# Antibody Fv variants against a heavy-metal transporting ATPase

The target is a lead, cadmium, zinc and mercury transporting ATPase from the Terrabacteria group, possibly a single domain of it.

Target sequence: MKKTLKIEGMKCCNCERHAREALEAINGVTVEKVSHDENVAVIDCAEDVSEATLKAAIEEEAGYTFLGVE

Starting Fv, numbered sequentially along each chain: VH: EVQLLESGGGLVQPGGSLRLSCAASGFTFSRVYMSWVRQAPGKGLEWVSAISLGGGLTYYADSVKGRFTISRDNSKNTLYLQMNSLRDEDTAVYYCAKEFEGGEYNAFSDWGQGTLVTVSS VL: DIQMTQSPSSLSASVGDRVTITCQASQDIRYALNWYQQRPGKAPKLLIFEASRLHTGVPSRFSGSGSGTDFTFTISSLQPEDIATYYCQQDLETPWTFGQGTKLEIK

Co-folded model of the target and the binder:
């Protein structure tokens, strides 16, 4: 299942990598794209990964603000 | 003022174990990626391990994978390196290093003074 | 893994000289290149990050340039306190890797 995550606080390619690595560490998540210019991450979830799990990866491990799923 | 103070180094025999600590102050520890970087006597710098803000993501150089475990306790502002199955080639000064707060840059903005680990029979 | 090669391995120069050290990456690292100074017996200190950005408190005689695979570090007018080994380091992808170092001595 494809989801678009809205993320604020990424300012560069390094920020994109931090977000990508945090999301990819979640079992069942594949990252298609992370863009600091668009303030999004596009992911493919193999099963229902909770929004809380996605939020924790972005905020608690990578350090950016999770605004929700589109 | 950023301060990083390593401890726990010493003399240990091959196959032994040692736990390094790094006490951090002067910045928001939980908002900063942390690394261990080592330097063998007379040699250059070698990155060893890194850890994410919450400790959920850990990264290792191939030379230490399976033997070393990085961890952090954000309530104590302390970074750790558990070193098991130590080998002669692990002899080095071990530095605690922090990245910039905010995650824009991976450069090691501040370093501790290091703690010496000597692995010798 | 990305290998970093510094040149020269060592050099001697006089106070006031312009000193140049180069660093070459084994693949394109864009601007993800940092420079550190390690004085004898001391911990490394960050001088330059993102190829050319001067870290806070670092004297303006230090500078960096380059992108892609070829990078240059310059001391515009060498001072006695600049005796150190200098390291480049890429931070594009893990494992983070350092150049072998350039030992700088004053004649």
């Amino acid at each position: 299942m494809k989801k678009t995550l809205k993320i604020e606080g990424m300012k560069c390619c390094n920020c994109e990598r931090h977000a990508r690595e945090a999301l990819e560490a979640i079992n069942g998540v594949t990252v298609e794209k992370v863009s600091h210019d668009e303030n999004v991450a596009v992911i493919d979830c193999a099963e229902d990964v909770s929004e809380a799990t996605l939020k924790a990866a972005i905020e608690e491990e990578a350090g950016y603000t999770f605004l929700g799923v589109e | 003022e950023v301060q990083l103070l390593e401890s726990g180094g010493g003399l240990v025999q091959p196959g032994g174990s040692l736990r390094l600590s790094c006490a951090a102050s002067g910045f928001t520890f939980s908002r900063v990626y942390m690394s261990w970087v080592r330097q063998a006597p007379g040699k250059g710098l070698e990155w060893v391990s890194a850890i994410s803000l919450g400790g959920g993501l850990t990264y290792y150089a191939d030379s230490v994978k399976g033997r070393f475990t990085i961890s952090r306790d954000n309530s104590k502002n302390t970074l750790y390196l558990q070193m098991n199955s130590l080998r002669d080639e692990d002899t080095a000064v071990y530095y605690c290093a922090k990245e910039f707060e905010g995650g824009e840059y991976n450069a090691f903005s501040d370093w501790g003074q290091g703690t010496l680990v000597t692995v010798s029979s | 893994d990305i290998q970093m090669t510094q040149s020269p391995s060592s050099l001697s120069a006089s106070v006031g000289d312009r000193v140049t050290i180069t660093c070459q990456a084994s693949q394109d690292i864009r601007y993800a290149l940092n420079w550190y100074q390690q004085r004898p017996g001391k911990a490394p200190k960050l001088l330059i990050f993102e190829a050319s950005r001067l870290h806070t408190g670092v004297p303006s005689r230090f500078s960096g340039s380059g992108s892609g695979t070829d990078f240059t570090f310059t001391i515009s007018s060498l001072q006695p306190e600049d005796i150190a080994t200098y390291y480049c380091q890429q931070d594009l992808e893990t494992p983070w890797t350092f150049g072998q170092g350039t030992k700088l001595e004053i004649k």

All structures and effects on binding described here are computed, not measured.

## VL L92M

VL Leu92, in CDR-L3, only grazes target Arg17. With L92M, predicted binding is essentially unchanged, and the starting Fv remains the working design. Methionine makes the same marginal contact, so this edge position appears to accept either hydrophobic side chain.

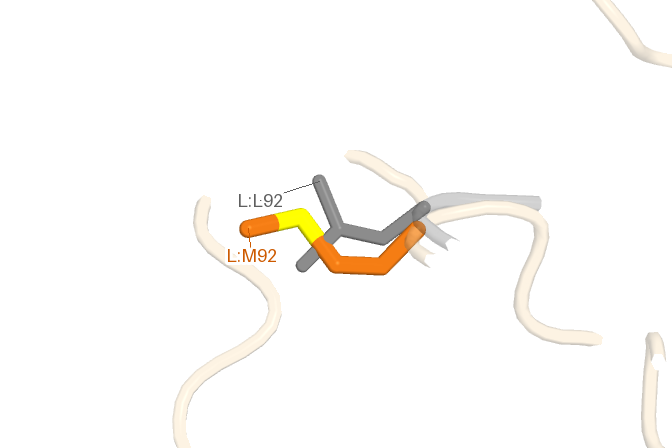
VL L92M, with no target residue close enough to draw; close-ups show old side chains in gray, new ones in orange and target residues in blue. In every panel, a dashed line is a polar contact in that particular model; the discussion ignores those that don't recur across predictions.

## VH G54N, VH E104K and VL L92Y

The backbone of VH Gly54, in CDR-H2, hydrogen-bonds to target Glu60 and Glu61. VH Glu104, in CDR-H3, rests against target Cys12 and bonds through its backbone to Asn14, while VL Leu92 grazes Arg17. Together, the edits are predicted to weaken binding greatly, and the variant is dropped. No reliable bound arrangement emerges. Replacing glycine may strain the loop, and Lys104 reverses a charge, but neither effect is isolated.

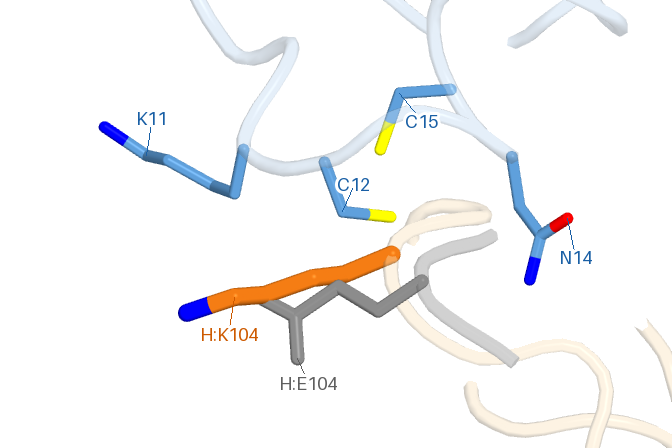
VH E104K near target Lys11, Cys12, Asn14 and Cys15.

## VH G54D, G103P and E104Q

This variant again alters VH Gly54 and Glu104, along with Gly103, whose backbone hydrogen-bonds to target Asn14. The modelled interface deteriorates severely, and the edits are discarded. The complex cannot be placed with confidence. Aspartate would bring negative charge close to target Glu60 and Glu61, and proline would restrict CDR-H3; either could contribute.

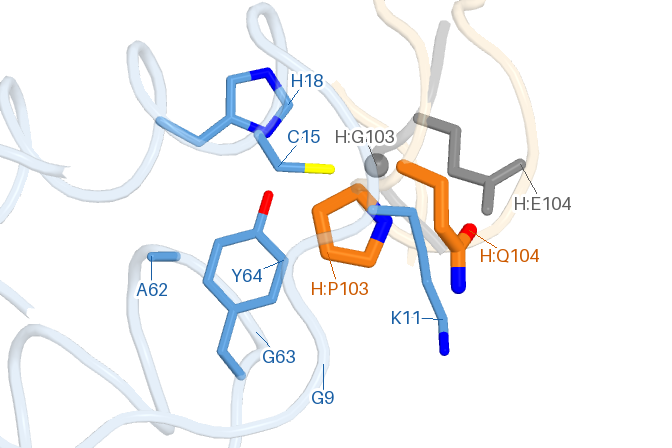
VH G103P and E104Q with target residues including Lys11, Cys15, His18 and Tyr64.

## VH L53P

VH Leu53 shares a main-chain hydrogen bond with target Glu61 and lies against Glu61 and Ala62. Predicted binding is sharply reduced by L53P, which is not kept. No dependable binding geometry is found. Proline has a rigid ring and no amide hydrogen, so it probably disturbs the close fit of CDR-H2 around Glu61.

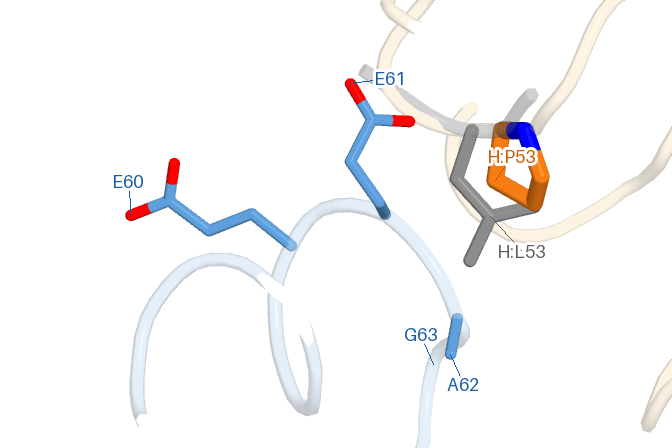
VH L53P beside target Glu60, Glu61, Ala62 and Gly63.

## VH N106D

VH Asn106, in CDR-H3, hydrogen-bonds to Asn14, Arg17 and His18 on a target helix. N106D is predicted to strengthen binding and enters the working design. Aspartate keeps the bonds to Asn14 and His18 and forms a salt bridge with Arg17, while VH Tyr59 gains packing against target Glu21. A compact hydrogen-bond acceptor seems well suited to this polar, partly basic patch.

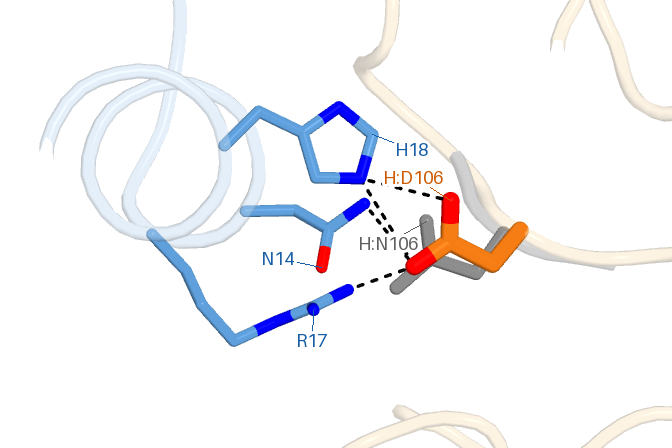
VH N106D with target Asn14, Arg17 and His18.

## VH Y33T, VH S52N and VL D91P

VH Tyr33, in CDR-H1, lies against target His18, and VH Ser52 touches and hydrogen-bonds to Glu61. VL Asp91 brushes target Asn14 and Arg17. Replacing all three greatly reduces predicted binding, so the working design stands. The model settles on no trustworthy complex. Loss of the aromatic ring, crowding at Glu61 and a stiffer CDR-L3 are all possible causes.

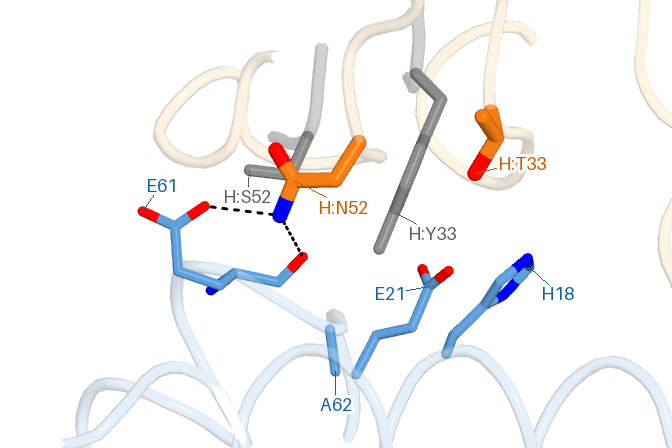
VH S52N and Y33T near target His18, Glu21, Glu61 and Ala62.

## VH G102A

VH Gly102, in CDR-H3, makes only faint contact with target Cys15 and Tyr64. The modelled interface deteriorates with G102A, and glycine is retained. Alanine skims target Ala62, Gly63 and Tyr64. Despite new contacts elsewhere, including a hydrogen bond from VL Asp91 to target Asn14, VH Leu57 loses target Ala25 and Glu61, and VH Glu104 loses Cys12. The added methyl group may shift how the Fv sits.

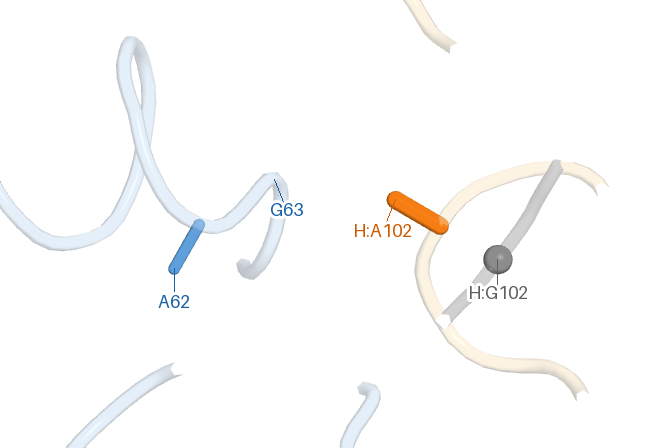
VH G102A next to target Ala62 and Gly63.

## VH L57V

VH Leu57, in CDR-H2, contacts the helical target residues Glu21, Ala22, Ala25 and Glu61. Predicted binding is improved by L57V, which is carried forward. Valine gives up Glu21 but keeps the others, and VH Tyr33 regains a hydrogen bond to the target Glu61 backbone. The shorter side chain probably fits the alanine-lined surface more snugly.

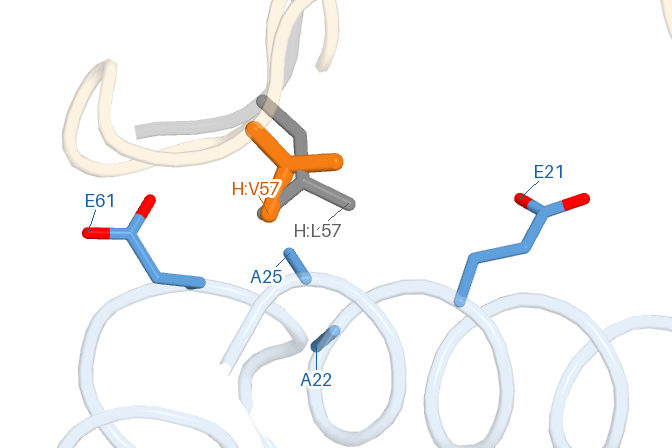
VH L57V with target Glu21, Ala22, Ala25 and Glu61.

## VL S52T and W96Y

VL Ser52, in CDR-L2, has no persistent target contact, and VL Trp96, in CDR-L3, just reaches target Arg17. The modelled interface improves, and both edits join the working design. Thr52 stays clear of the target, whereas Tyr96 hydrogen-bonds to Arg17, a role suited to its hydroxyl group. That bond is a plausible explanation, although neither edit is tested alone.

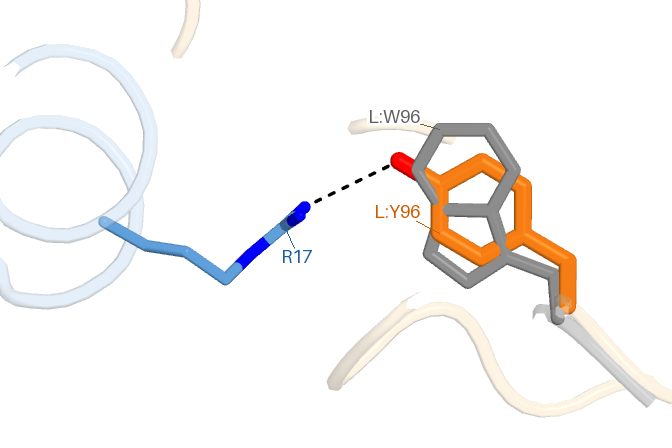
VL W96Y beside target Arg17.

## VH G102A and Y105D

VH Gly102 lightly touches target Cys15 and Tyr64, and VH Tyr105 lightly touches Asn14. This pair of edits is predicted to weaken binding and is set aside. Ala102 presses against target Gly63, and Asp105 has no lasting contact. VH Asp106 and VL Asp91 gain contacts with target Asn14, but VH Gly103 loses its bond there and VH Val57 loses target Ala25 and Glu61. The pattern resembles G102A alone, leaving the effect of Y105D unclear.

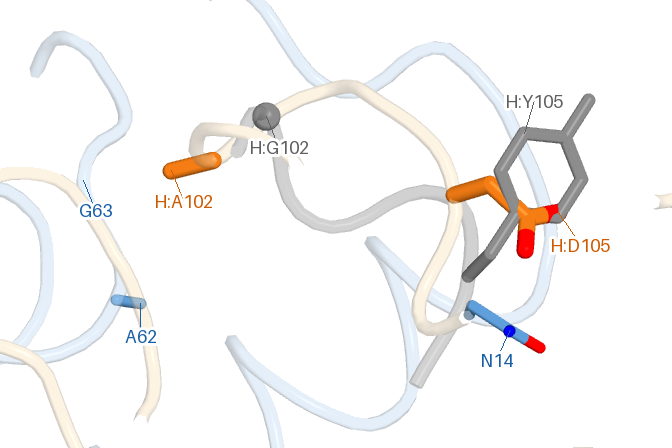
VH G102A and Y105D with target Asn14, Ala62 and Gly63.

## VL R53T

VL Arg53, in CDR-L2, does not consistently reach the target. R53T leaves predicted binding about the same and is not adopted. Threonine is equally uninvolved, suggesting that charge here matters little.

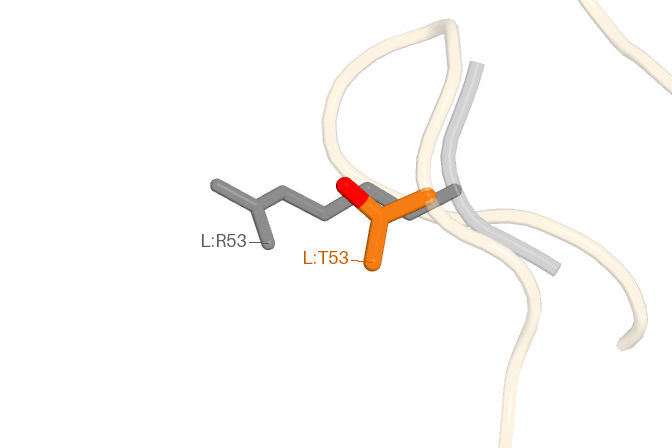
VL R53T, with no target residue near enough to draw.

## VH S30R

VH Ser30, in CDR-H1, forms no stable target contact. Predicted binding is effectively unchanged with S30R, and the working design keeps serine. Despite its length and positive charge, arginine finds no regular partner on the target.

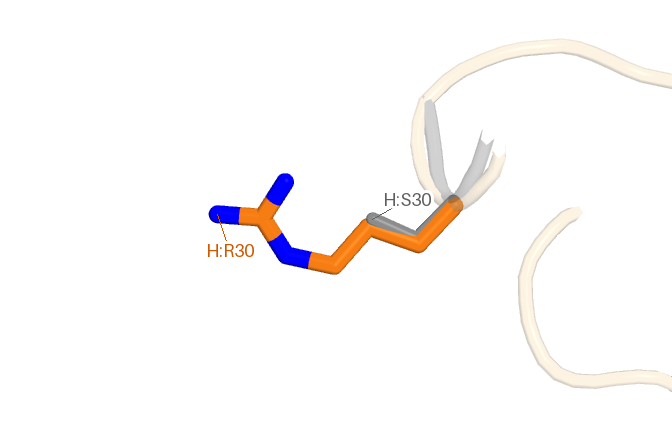
VH S30R, with no target residue in drawing range.

## VH L53F

In the working design, VH Leu53 lies against target Glu61 and shares a main-chain hydrogen bond with it. L53F is predicted to weaken binding substantially and is rejected. Phenylalanine keeps these contacts and adds target Ala62 and Gly63. VH Arg31 and Gly103 gain hydrogen bonds to target Gly63 and His18, respectively, but VH Glu104 loses Lys11 and Cys12. These changes do not readily explain so large a drop. Taken with L53P, they suggest a site sensitive to residue shape.

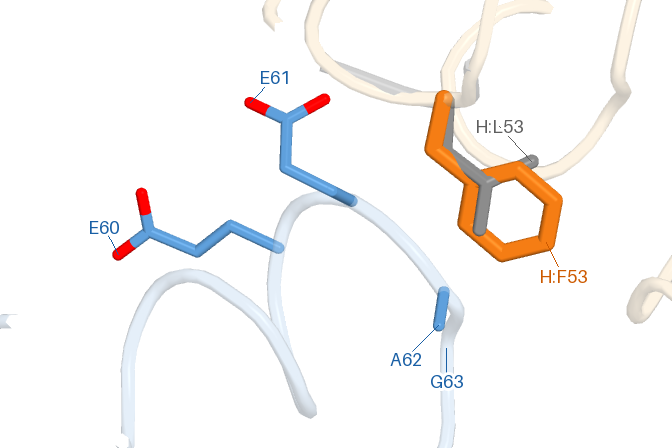
VH L53F with target Glu60, Glu61, Ala62 and Gly63.

## VH V57L

VH Val57 sits against target Ala22, Ala25 and Glu61, and V57L restores the starting residue. The modelled interface deteriorates, so valine stays. Leucine reaches target Glu21 and Ala22 but misses Ala25 and Glu61. VH Arg31 gains a bond to target Gly63, while VH Gly103 loses its bond to Asn14. Again, the smaller side chain appears to fit better.

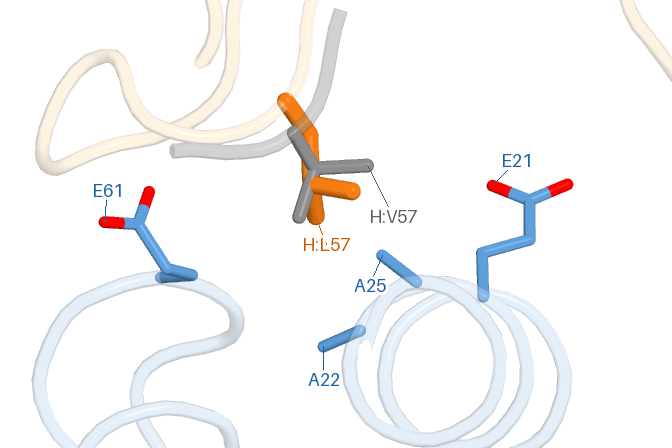
VH V57L among target Glu21, Ala22, Ala25 and Glu61.

## VH Y105F

VH Tyr105 has only a glancing contact with target Asn14. Y105F makes no appreciable difference to predicted binding and is not carried forward. Phenylalanine touches Asn14 just as lightly, so the hydroxyl group seems dispensable.

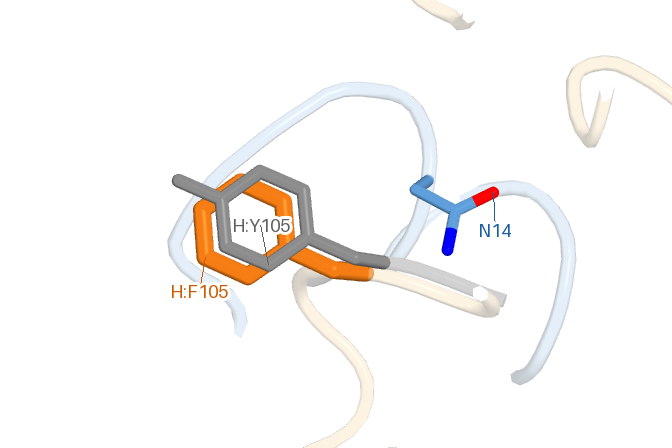
VH Y105F near target Asn14.

## VH G56Y, Y105Q and D106H

The VH Gly56 backbone hydrogen-bonds to target Glu61, and VH Tyr105 brushes Asn14. VH Asp106 bonds to target Asn14 and His18 and pairs with Arg17. Predicted binding is greatly reduced in this variant, which is discarded. Tyr56 keeps the backbone bond and adds packing against Glu61, Gln105 grazes target Lys11, and His106 merely leans on His18. VH Gly103 switches from target Asn14 to Tyr64, VH Val57 loses Ala22, and VH Glu104 loses Cys12. Losing the polar network at VH position 106 may be costly, but the edits cannot be separated.

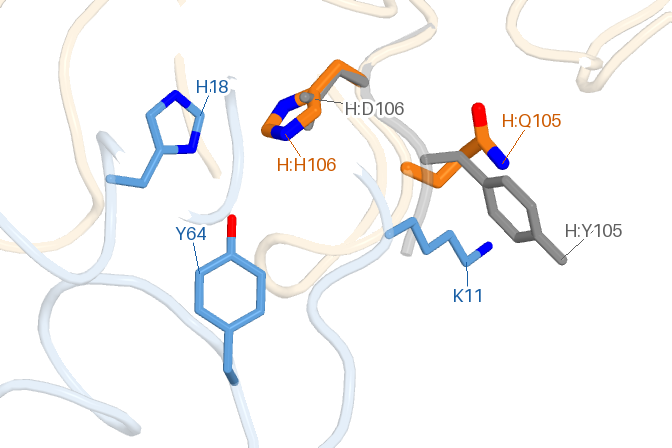
VH D106H and Y105Q with target Lys11, His18 and Tyr64, the old binder overlaid on the new pose.

## VH S30R, VH D106S and VL L92M

VH Ser30 makes no regular contact, and VH Asp106 engages target Asn14, Arg17 and His18. VL Leu92 now bonds through its backbone to Arg17. The combination is predicted to strengthen binding and becomes the working design. Arg30 remains unpaired, and Met92 keeps the backbone bond. Ser106 hydrogen-bonds to the same target residues as aspartate, without the salt bridge, while VH Glu104 loses its bond to Asn14.

S30R and L92M each had little effect alone, which points toward D106S, although it is not isolated and L92M was tested in an earlier background. Compact hydrogen bonding may matter more here than charge.

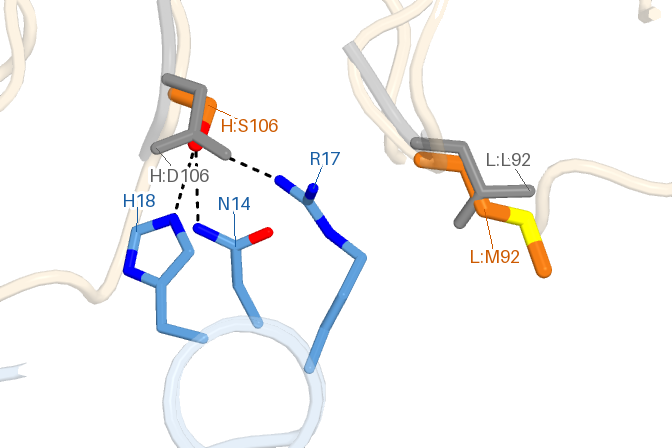
VH D106S and VL L92M with target Asn14, Arg17 and His18.

## Final design

The best design overall carries VH S30R, L57V and N106S with VL S52T, L92M and W96Y. Its predicted binding is greatly improved over the starting Fv, and its interface is modelled with confidence.

Final sequence: VH: EVQLLESGGGLVQPGGSLRLSCAASGFTFRRVYMSWVRQAPGKGLEWVSAISLGGGVTYYADSVKGRFTISRDNSKNTLYLQMNSLRDEDTAVYYCAKEFEGGEYSAFSDWGQGTLVTVSS VL: DIQMTQSPSSLSASVGDRVTITCQASQDIRYALNWYQQRPGKAPKLLIFEATRLHTGVPSRFSGSGSGTDFTFTISSLQPEDIATYYCQQDMETPYTFGQGTKLEIK

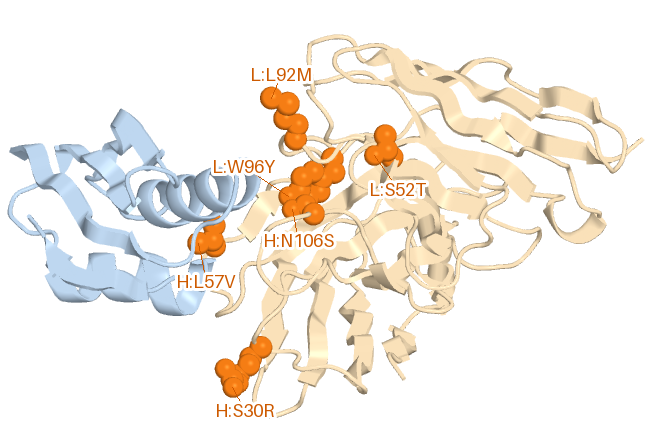
The final complex, with the target in pale blue, the binder in pale orange and side chains that differ from the start as orange spheres.

## What the predictions favor

At target Glu60 and Glu61, the predictions favor a close-fitting CDR-H2 that bonds through VH Ser52 and the backbone of residues 53 to 56. Leucine is preferred at VH 53, and valine at VH 57 against target Ala22 and Ala25. Tyrosines at VH 33 and 59 cover target His18 and Glu21.

At target Asn14, Arg17 and His18, they favor a small hydrogen-bonding side chain at VH 106, either aspartate or, in the best design, serine. Tyrosine at VL 96 and the VL 92 backbone also engage Arg17. VH Gly103 bonds to target Asn14, VH Glu104 rests against Lys11 and Cys12, and VL Arg30 against Cys13.

The predictions disfavor proline or phenylalanine at VH 53, leucine at VH 57 and alanine in place of VH Gly102. Replacing VH Gly54, Gly56 or Gly103 also looks risky, although these were changed only in combinations. Single edits at the periphery, at VH 30 and 105 or VL 53 and 92, offer little predicted gain.